Biochemist: The target is an ArpU family transcriptional regulator: MVLDEIETARRAYYFLKSYKSLHTLAERKNERGAFKDKAVELVTEIEAYRDNLDEVKREIFANLFTKKPKETKKLCDLYKVLCVDKIEYRHLKTEILLDFAKSYRKGALLVYKT

The starting binder is a nanobody: EVQLVESGGGVVQPGGSLRLSCAASGFTGRILIMYWYRQAAGIERELIASIYIYLPEVYVDSVKGRFTISRDNSENTMYLQMNSLRAEDTGLYYCTAIVLKRVGDYWENVEYWGQGTLVTVSS

The predicted pose of the binder on its target:
């Protein structure tokens, strides 16, 4: 079986973009039950992954998925802060997405070529 | 412009079934999360089912085992199959969608609501 890296990275990307909405639901004080519990669970898992990354990858991950909008850096500023160029950034981003998909929930986000 | 259109509501006897649909159109982003809410007269809206991109569905206890949420990615349509309906299921049913949109240089999660479809369970 051959991993479809493009679709796997895409799947991880869109799943991780849900973080902000999940975080909002997890923070609701007057919400209880299965929806909040699931949101807390998922947010905790995503944050644990982020916090285990090295500094450069952690900043890339946070800027893509977990920072509040007003804390998000434009890519040109991010490149400067991290001392990376556009090509290196793309490689790191892809590496992060594939690594997340391989480790998250025992490969639940993995896609294989048919 | 994003629009959510619910359909499939109606009048049904207790123990009956209905299938609600929520069709999303007019968007250029990706739908990350969809929800069904219901609102009975004089009561606050209640979240009853959710479907997350690539993750299992979640239900409120009162509908678990009776309702099934599903999504057809190719048609951008969400369904709520409602079985074993009871009088207390009567209400206005809304779909919502969290859509990932590009706003300037940023990607943002934008929430959209349908207008609702009425479900009446009565003898």
């Amino acid at each position: 079986m051959v991993l479809d890296e493009i679709e796997t990275a895409r799947r991880a990307y869109y799943f991780l973009k849900s973080y902000k909405s999940l975080h909002t639901l997890a923070e609701r004080k007057n919400e209880r039950g299965a929806f909040k519990d699931k949101a807390v669970e998922l947010v905790t898992e995503i944050e644990a992954y982020r916090d285990n990354l090295d500094e450069v990858k952690r900043e890339i991950f946070a800027n893509l998925f977990t920072k509040k909008p007003k804390e998000t850096k434009k890519l040109c500023d991010l490149y400067k802060v991290l001392c990376v160029d556009k090509i290196e950034y793309r490689h790191l981003k892809t590496e992060i997405l594939l690594d997340f998909a391989k480790s998250y929930r025992k490969g639940a986000l993995l896609v294989y070529k048919t | 412009e994003v629009q959510l259109v619910e359909s499939g509501g109606g009048v049904v006897q207790p123990g009956g079934s209905l299938r609600l649909s929520c069709a999303a159109s007019g968007f250029t982003g990706r739908i990350l999360i969809m929800y069904w809410y219901r609102q009975a007269a004089g009561i606050e809206r209640e979240l009853i089912a959710s479907i997350y991109i690539y993750l299992p569905e979640v239900y409120v206890d009162s509908v678990k085992g009776r309702f099934t949420i599903s999504r057809d990615n190719s048609e951008n349509t969400m369904y709520l199959q409602m079985n074993s309906l009871r009088a207390e299921d009567t209400g206005l049913y809304y779909c919502t969608a969290i859509v990932l949109k590009r706003v300037g240089d940023y990607w943002e999660n934008v929430e959209y609501w349908g207008q609702g479809t009425l479900v009446t369970v009565s003898s």

Where do they meet?

Structural biologist: On a mostly helical target surface, where Y14, F15, L22 and F35 lie among the basic residues R10, R11, K17 and K38. Numbering is sequential along each chain, not by an antibody scheme. All structures and effects on binding are computed, not measured.

Biochemist: What do the binder's CDR2 edits Y52->L and L55->M do in the first round?

Structural biologist: Predicted affinity rises, and both stay. Leucine keeps the tyrosine's contact with target L22, while methionine holds target F15 and trades L42 for R105. Binder Y106 leaves target T72. The new side chains may fit better, but neither can be credited alone.

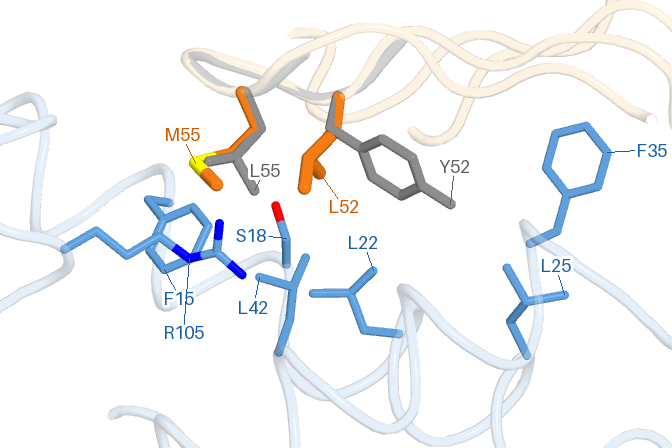
Y52->L and L55->M, with old side chains gray, new ones orange, and target residues including F15, L22 and R105 blue. These views use one predicted model apiece and draw its polar contacts as dashes; the text counts only contacts that most of the models share.

Biochemist: And M34->V, in CDR1?

Structural biologist: It is predicted to improve binding and joins the running best. Neither side chain touches the target consistently, so contacts don't explain the gain.

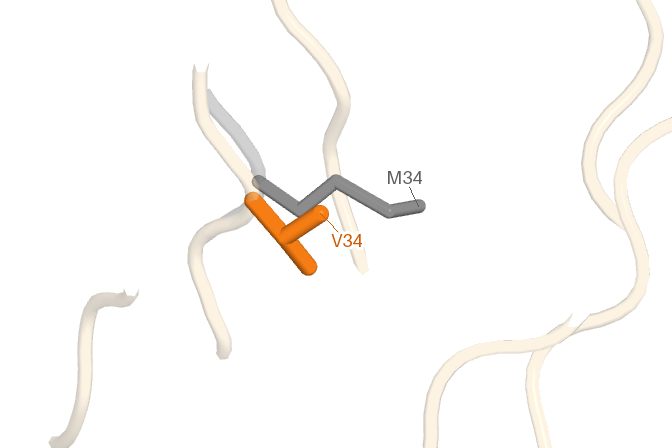
M34->V, with no target residue close enough to draw.

Biochemist: What about R30->K in CDR1 with W107->H in CDR3?

Structural biologist: The pair ranks better and is carried forward. Lysine, like arginine, rests on target Y14 near the like-charged R10. Histidine, like tryptophan, only grazes target Y13 and K17. Binder M55 loses target R105, but nothing here clearly accounts for the improvement.

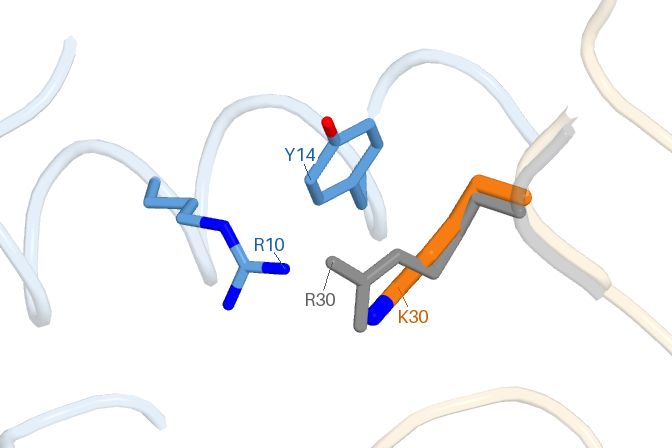
R30->K beside target R10 and Y14.

Biochemist: How does L32->T in CDR1 fare?

Structural biologist: Predicted affinity falls sharply, so leucine stays. It lies against target Y14 and K17, whereas threonine merely brushes Y14 and S18. The shorter, more polar residue probably covers the ring and lysine's hydrocarbon stem poorly, despite binder H107 gaining target Y13.

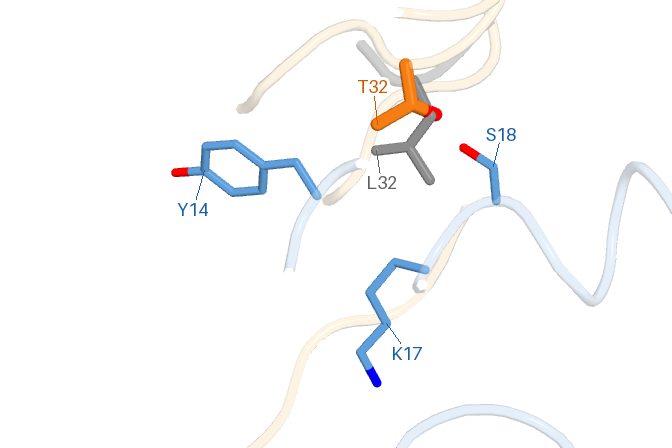
L32->T with target Y14, K17 and S18.

Biochemist: Back in CDR2, M55->V with V58->I?

Structural biologist: That is expected to hurt, and neither is kept. In the running best, M55 reaches target F15, Y104 and L109; valine meets F15 and L42. Isoleucine preserves position 58's contacts with target A34, F35 and K38. Binder I98 gains target S21, while binder L52 loses target F15. Lost reach at 55 is a plausible cause.

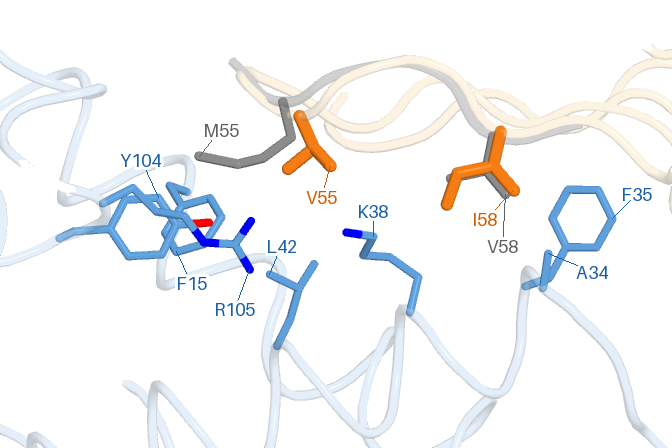
M55->V and V58->I among target F15, F35, K38, L42 and Y104.

Biochemist: What of S50->R and L52->F in the same loop?

Structural biologist: Predicted binding is greatly reduced, and both are dropped. Arginine keeps serine's contact with target F35, adding L25 and a salt bridge to E31. Phenylalanine keeps target L22 and gains L25, K38 and L42, but loses F15. The added contacts may come at the price of crowding or burying charge.

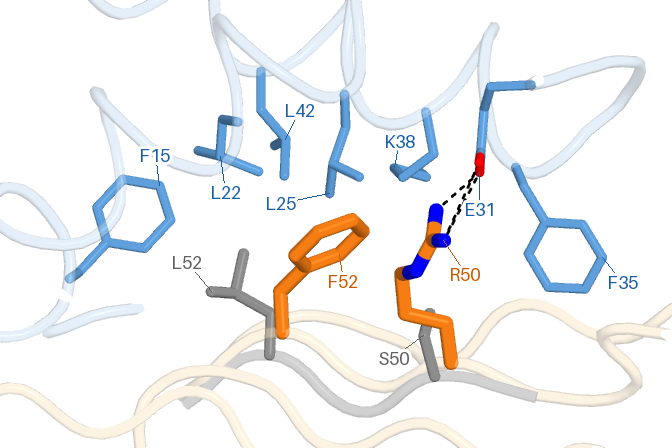
S50->R and L52->F with target F15, L22, L25, E31 and F35.

Biochemist: And K30->D in CDR1 with Y54->F in CDR2?

Structural biologist: They rank far worse than the running best, which stands. Aspartate removes the like-charge pairing with target R10 and adds a hydrogen bond to Y14, while phenylalanine retains target R11 and L109. That looks harmless, but binder M55 shifts from target Y104 and L109 to R105, which may contribute.

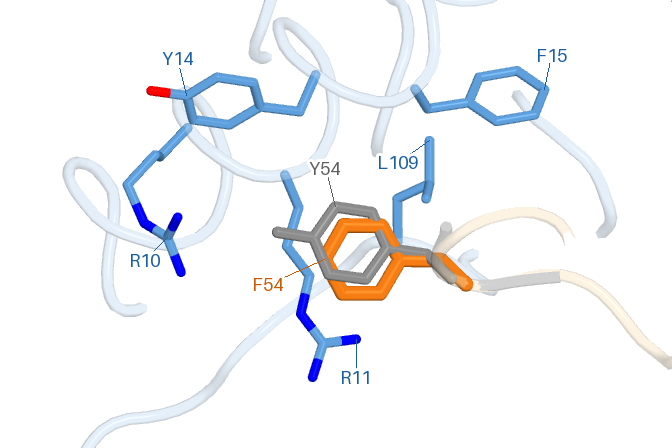
Y54->F near target R11, Y14 and L109.

Biochemist: What happens with M55->I and V58->D?

Structural biologist: They are predicted to impair binding severely and are discarded. Isoleucine keeps only target F15, and aspartate only K38, giving up A34 and F35. Binder L52 and V60 also lose target F15 and F35, respectively. Thinner nonpolar packing probably explains the loss.

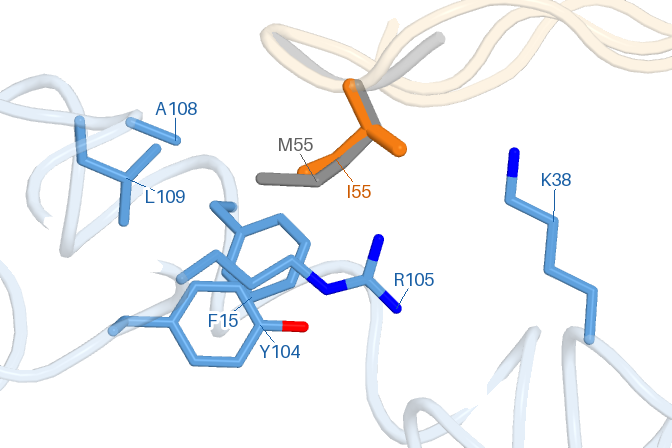
M55->I with target F15, Y104 and L109.

Biochemist: How about Y35->W in CDR1 with Y54->E?

Structural biologist: Predicted affinity falls steeply, so both tyrosines remain. Binder Y35 sits against target L25, which tryptophan hardly reaches. Glutamate forms a salt bridge with target R11 but loses L109, and binder M55 exchanges target L109 for R105. The charge pair apparently cannot repay the lost packing.

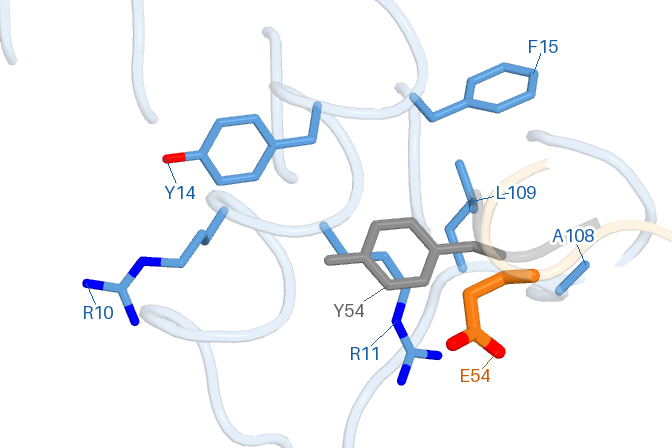
Y54->E beside target R11 and L109.

Biochemist: And V58->E with I98->V in CDR3?

Structural biologist: Predicted binding is essentially unchanged, and the running best stays. Glutamate loses target A34 but keeps F35 and K38, forming a salt bridge with the lysine. Binder V60 loses target F35, and either residue at 98 only skims target S21. Glutamate, longer than aspartate, may pair charges while preserving enough packing to break even.

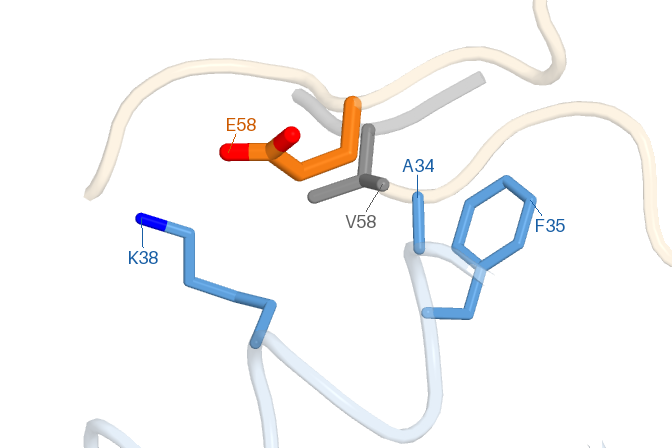
V58->E with target A34, F35 and K38.

Biochemist: What does Y54->Q do alongside Y106->Q in CDR3?

Structural biologist: This round ranks worse and is set aside. Glutamine 54 still meets target R11 and L109, though binder M55 swaps target L109 for R105. Position 106 trades a glancing contact with target K74 for one with T72. Losing the ring at 54 seems the likelier cost.

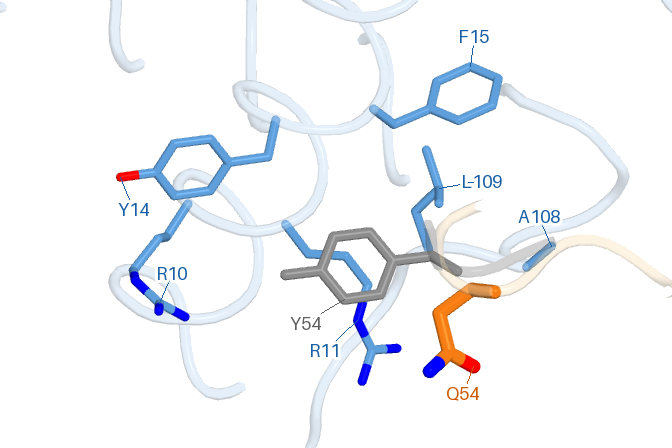
Y54->Q near target R11, F15 and L109.

Biochemist: And L100->Q in CDR3?

Structural biologist: It is expected to hurt badly, so leucine is retained. Both residues lie against target Y14 and K17, so the contacts alone don't explain it. Presumably a polar amide is costly to bury where leucine offers plain hydrocarbon.

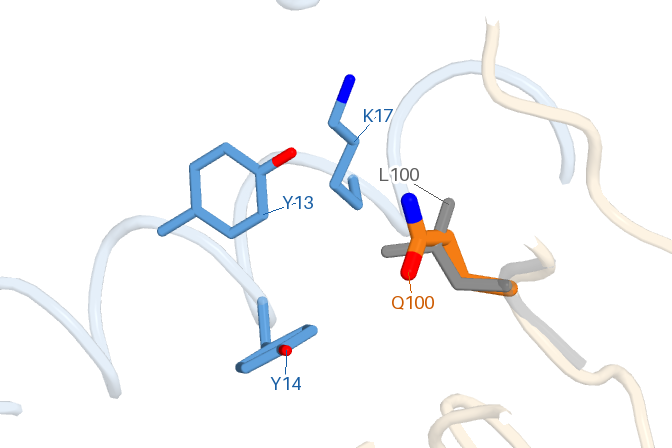
L100->Q with target Y13, Y14 and K17.

Biochemist: What about Y54->Q by itself?

Structural biologist: Predicted binding is reduced, so the edit is unfavorable even alone and isn't kept. Here glutamine holds target R11 but not L109. Binder L52 loses target F15 and binder M55 loses target L109, though binder I33 gains target S18. Tyrosine may support its neighbors' packing.

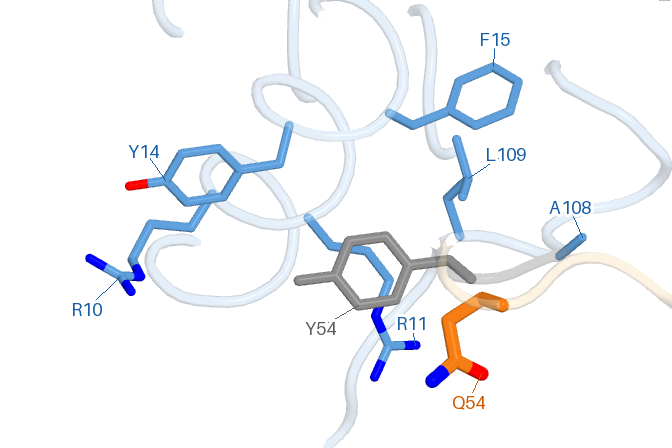
Y54->Q beside target R11, Y14 and L109.

Biochemist: How do Y54->W and the CDR3 edit N109->Q compare with the running best?

Structural biologist: They rank far worse and are left behind. Tryptophan retains target R11 and L109, and glutamine repeats asparagine's hydrogen bonds to target S21 and the K17 backbone. Binder I33 and I98 gain target S18 and S21, while binder M55 moves from target L109 to R105. Either larger residue might strain the fit; the contacts don't settle which.

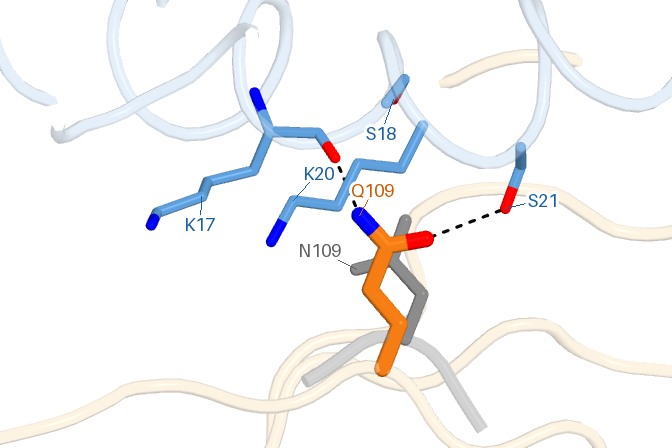
N109->Q with target K17, S18, K20 and S21.

Biochemist: And Y54->F alone?

Structural biologist: Predicted affinity falls, and tyrosine stays. The ring still meets target R11 and L109, but binder M55 again leaves target L109 for R105, suggesting the hydroxyl matters indirectly. The loss is milder than with K30->D included, which implicates that aspartate too.

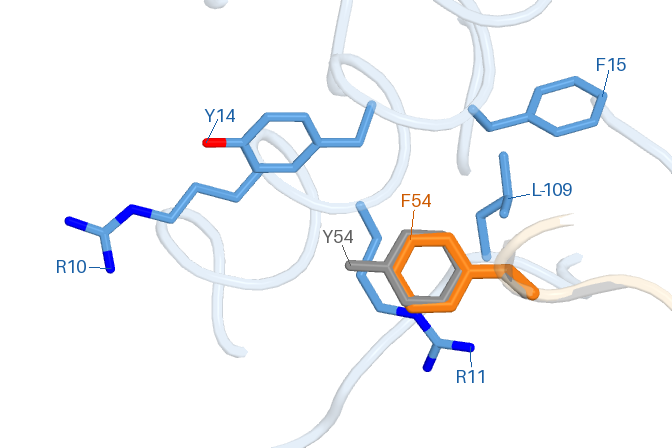
Y54->F with target R11, F15 and L109.

Biochemist: What does Y54->R give?

Structural biologist: It is predicted to impair binding and isn't adopted. Arginine puts a positive charge against target R11 and loses L109. Binder I33 gains target S18, and binder M55 switches from target L109 to R105. Repulsion may contribute, but every design replacing Y54 loses that M55 contact with L109, hinting at a shared packing problem.

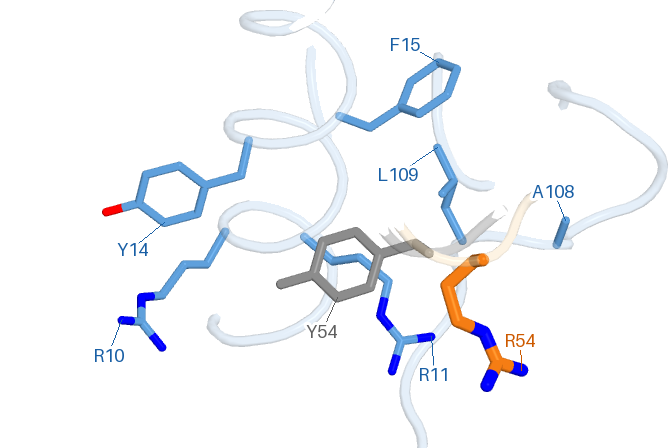
Y54->R near target R10, R11 and L109.

Biochemist: Which design is best overall?

Structural biologist: The one carrying R30->K, M34->V, Y52->L, L55->M and W107->H. It ranks far better than the start, with a confidently predicted interface: EVQLVESGGGVVQPGGSLRLSCAASGFTGKILIVYWYRQAAGIERELIASILIYMPEVYVDSVKGRFTISRDNSENTMYLQMNSLRAEDTGLYYCTAIVLKRVGDYHENVEYWGQGTLVTVSS

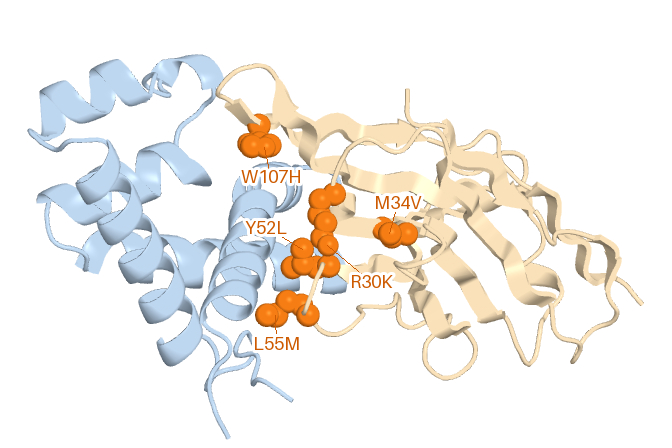
The whole final complex, target pale blue and binder pale orange, with side chains that differ from the start as orange spheres.

Biochemist: So what does this target want from a binder?

Structural biologist: The predictions favor closely fitted nonpolar side chains: binder L32 and L100 on target Y14 and K17, binder L52 on target F15 and L22, and a long, flexible M55 reaching target F15, Y104 and L109. They prefer tyrosine at binder 54, against target R11 and L109, over every replacement tried. Binder L47, S50, V58 and V60 surround target F35, binder Y35 covers target L25, and binder N109 supplies hydrogen bonds to target K17 and S21.

They disfavor polar replacements for the binder's leucines at 32 and 100. Paired edits also caution against shortening its residue 55 or enlarging 35, 50, 52 and 109. Although the site is rich in basic residues, no design adding an acidic side chain improves predicted binding, so avoid giving up packing to gain a salt bridge.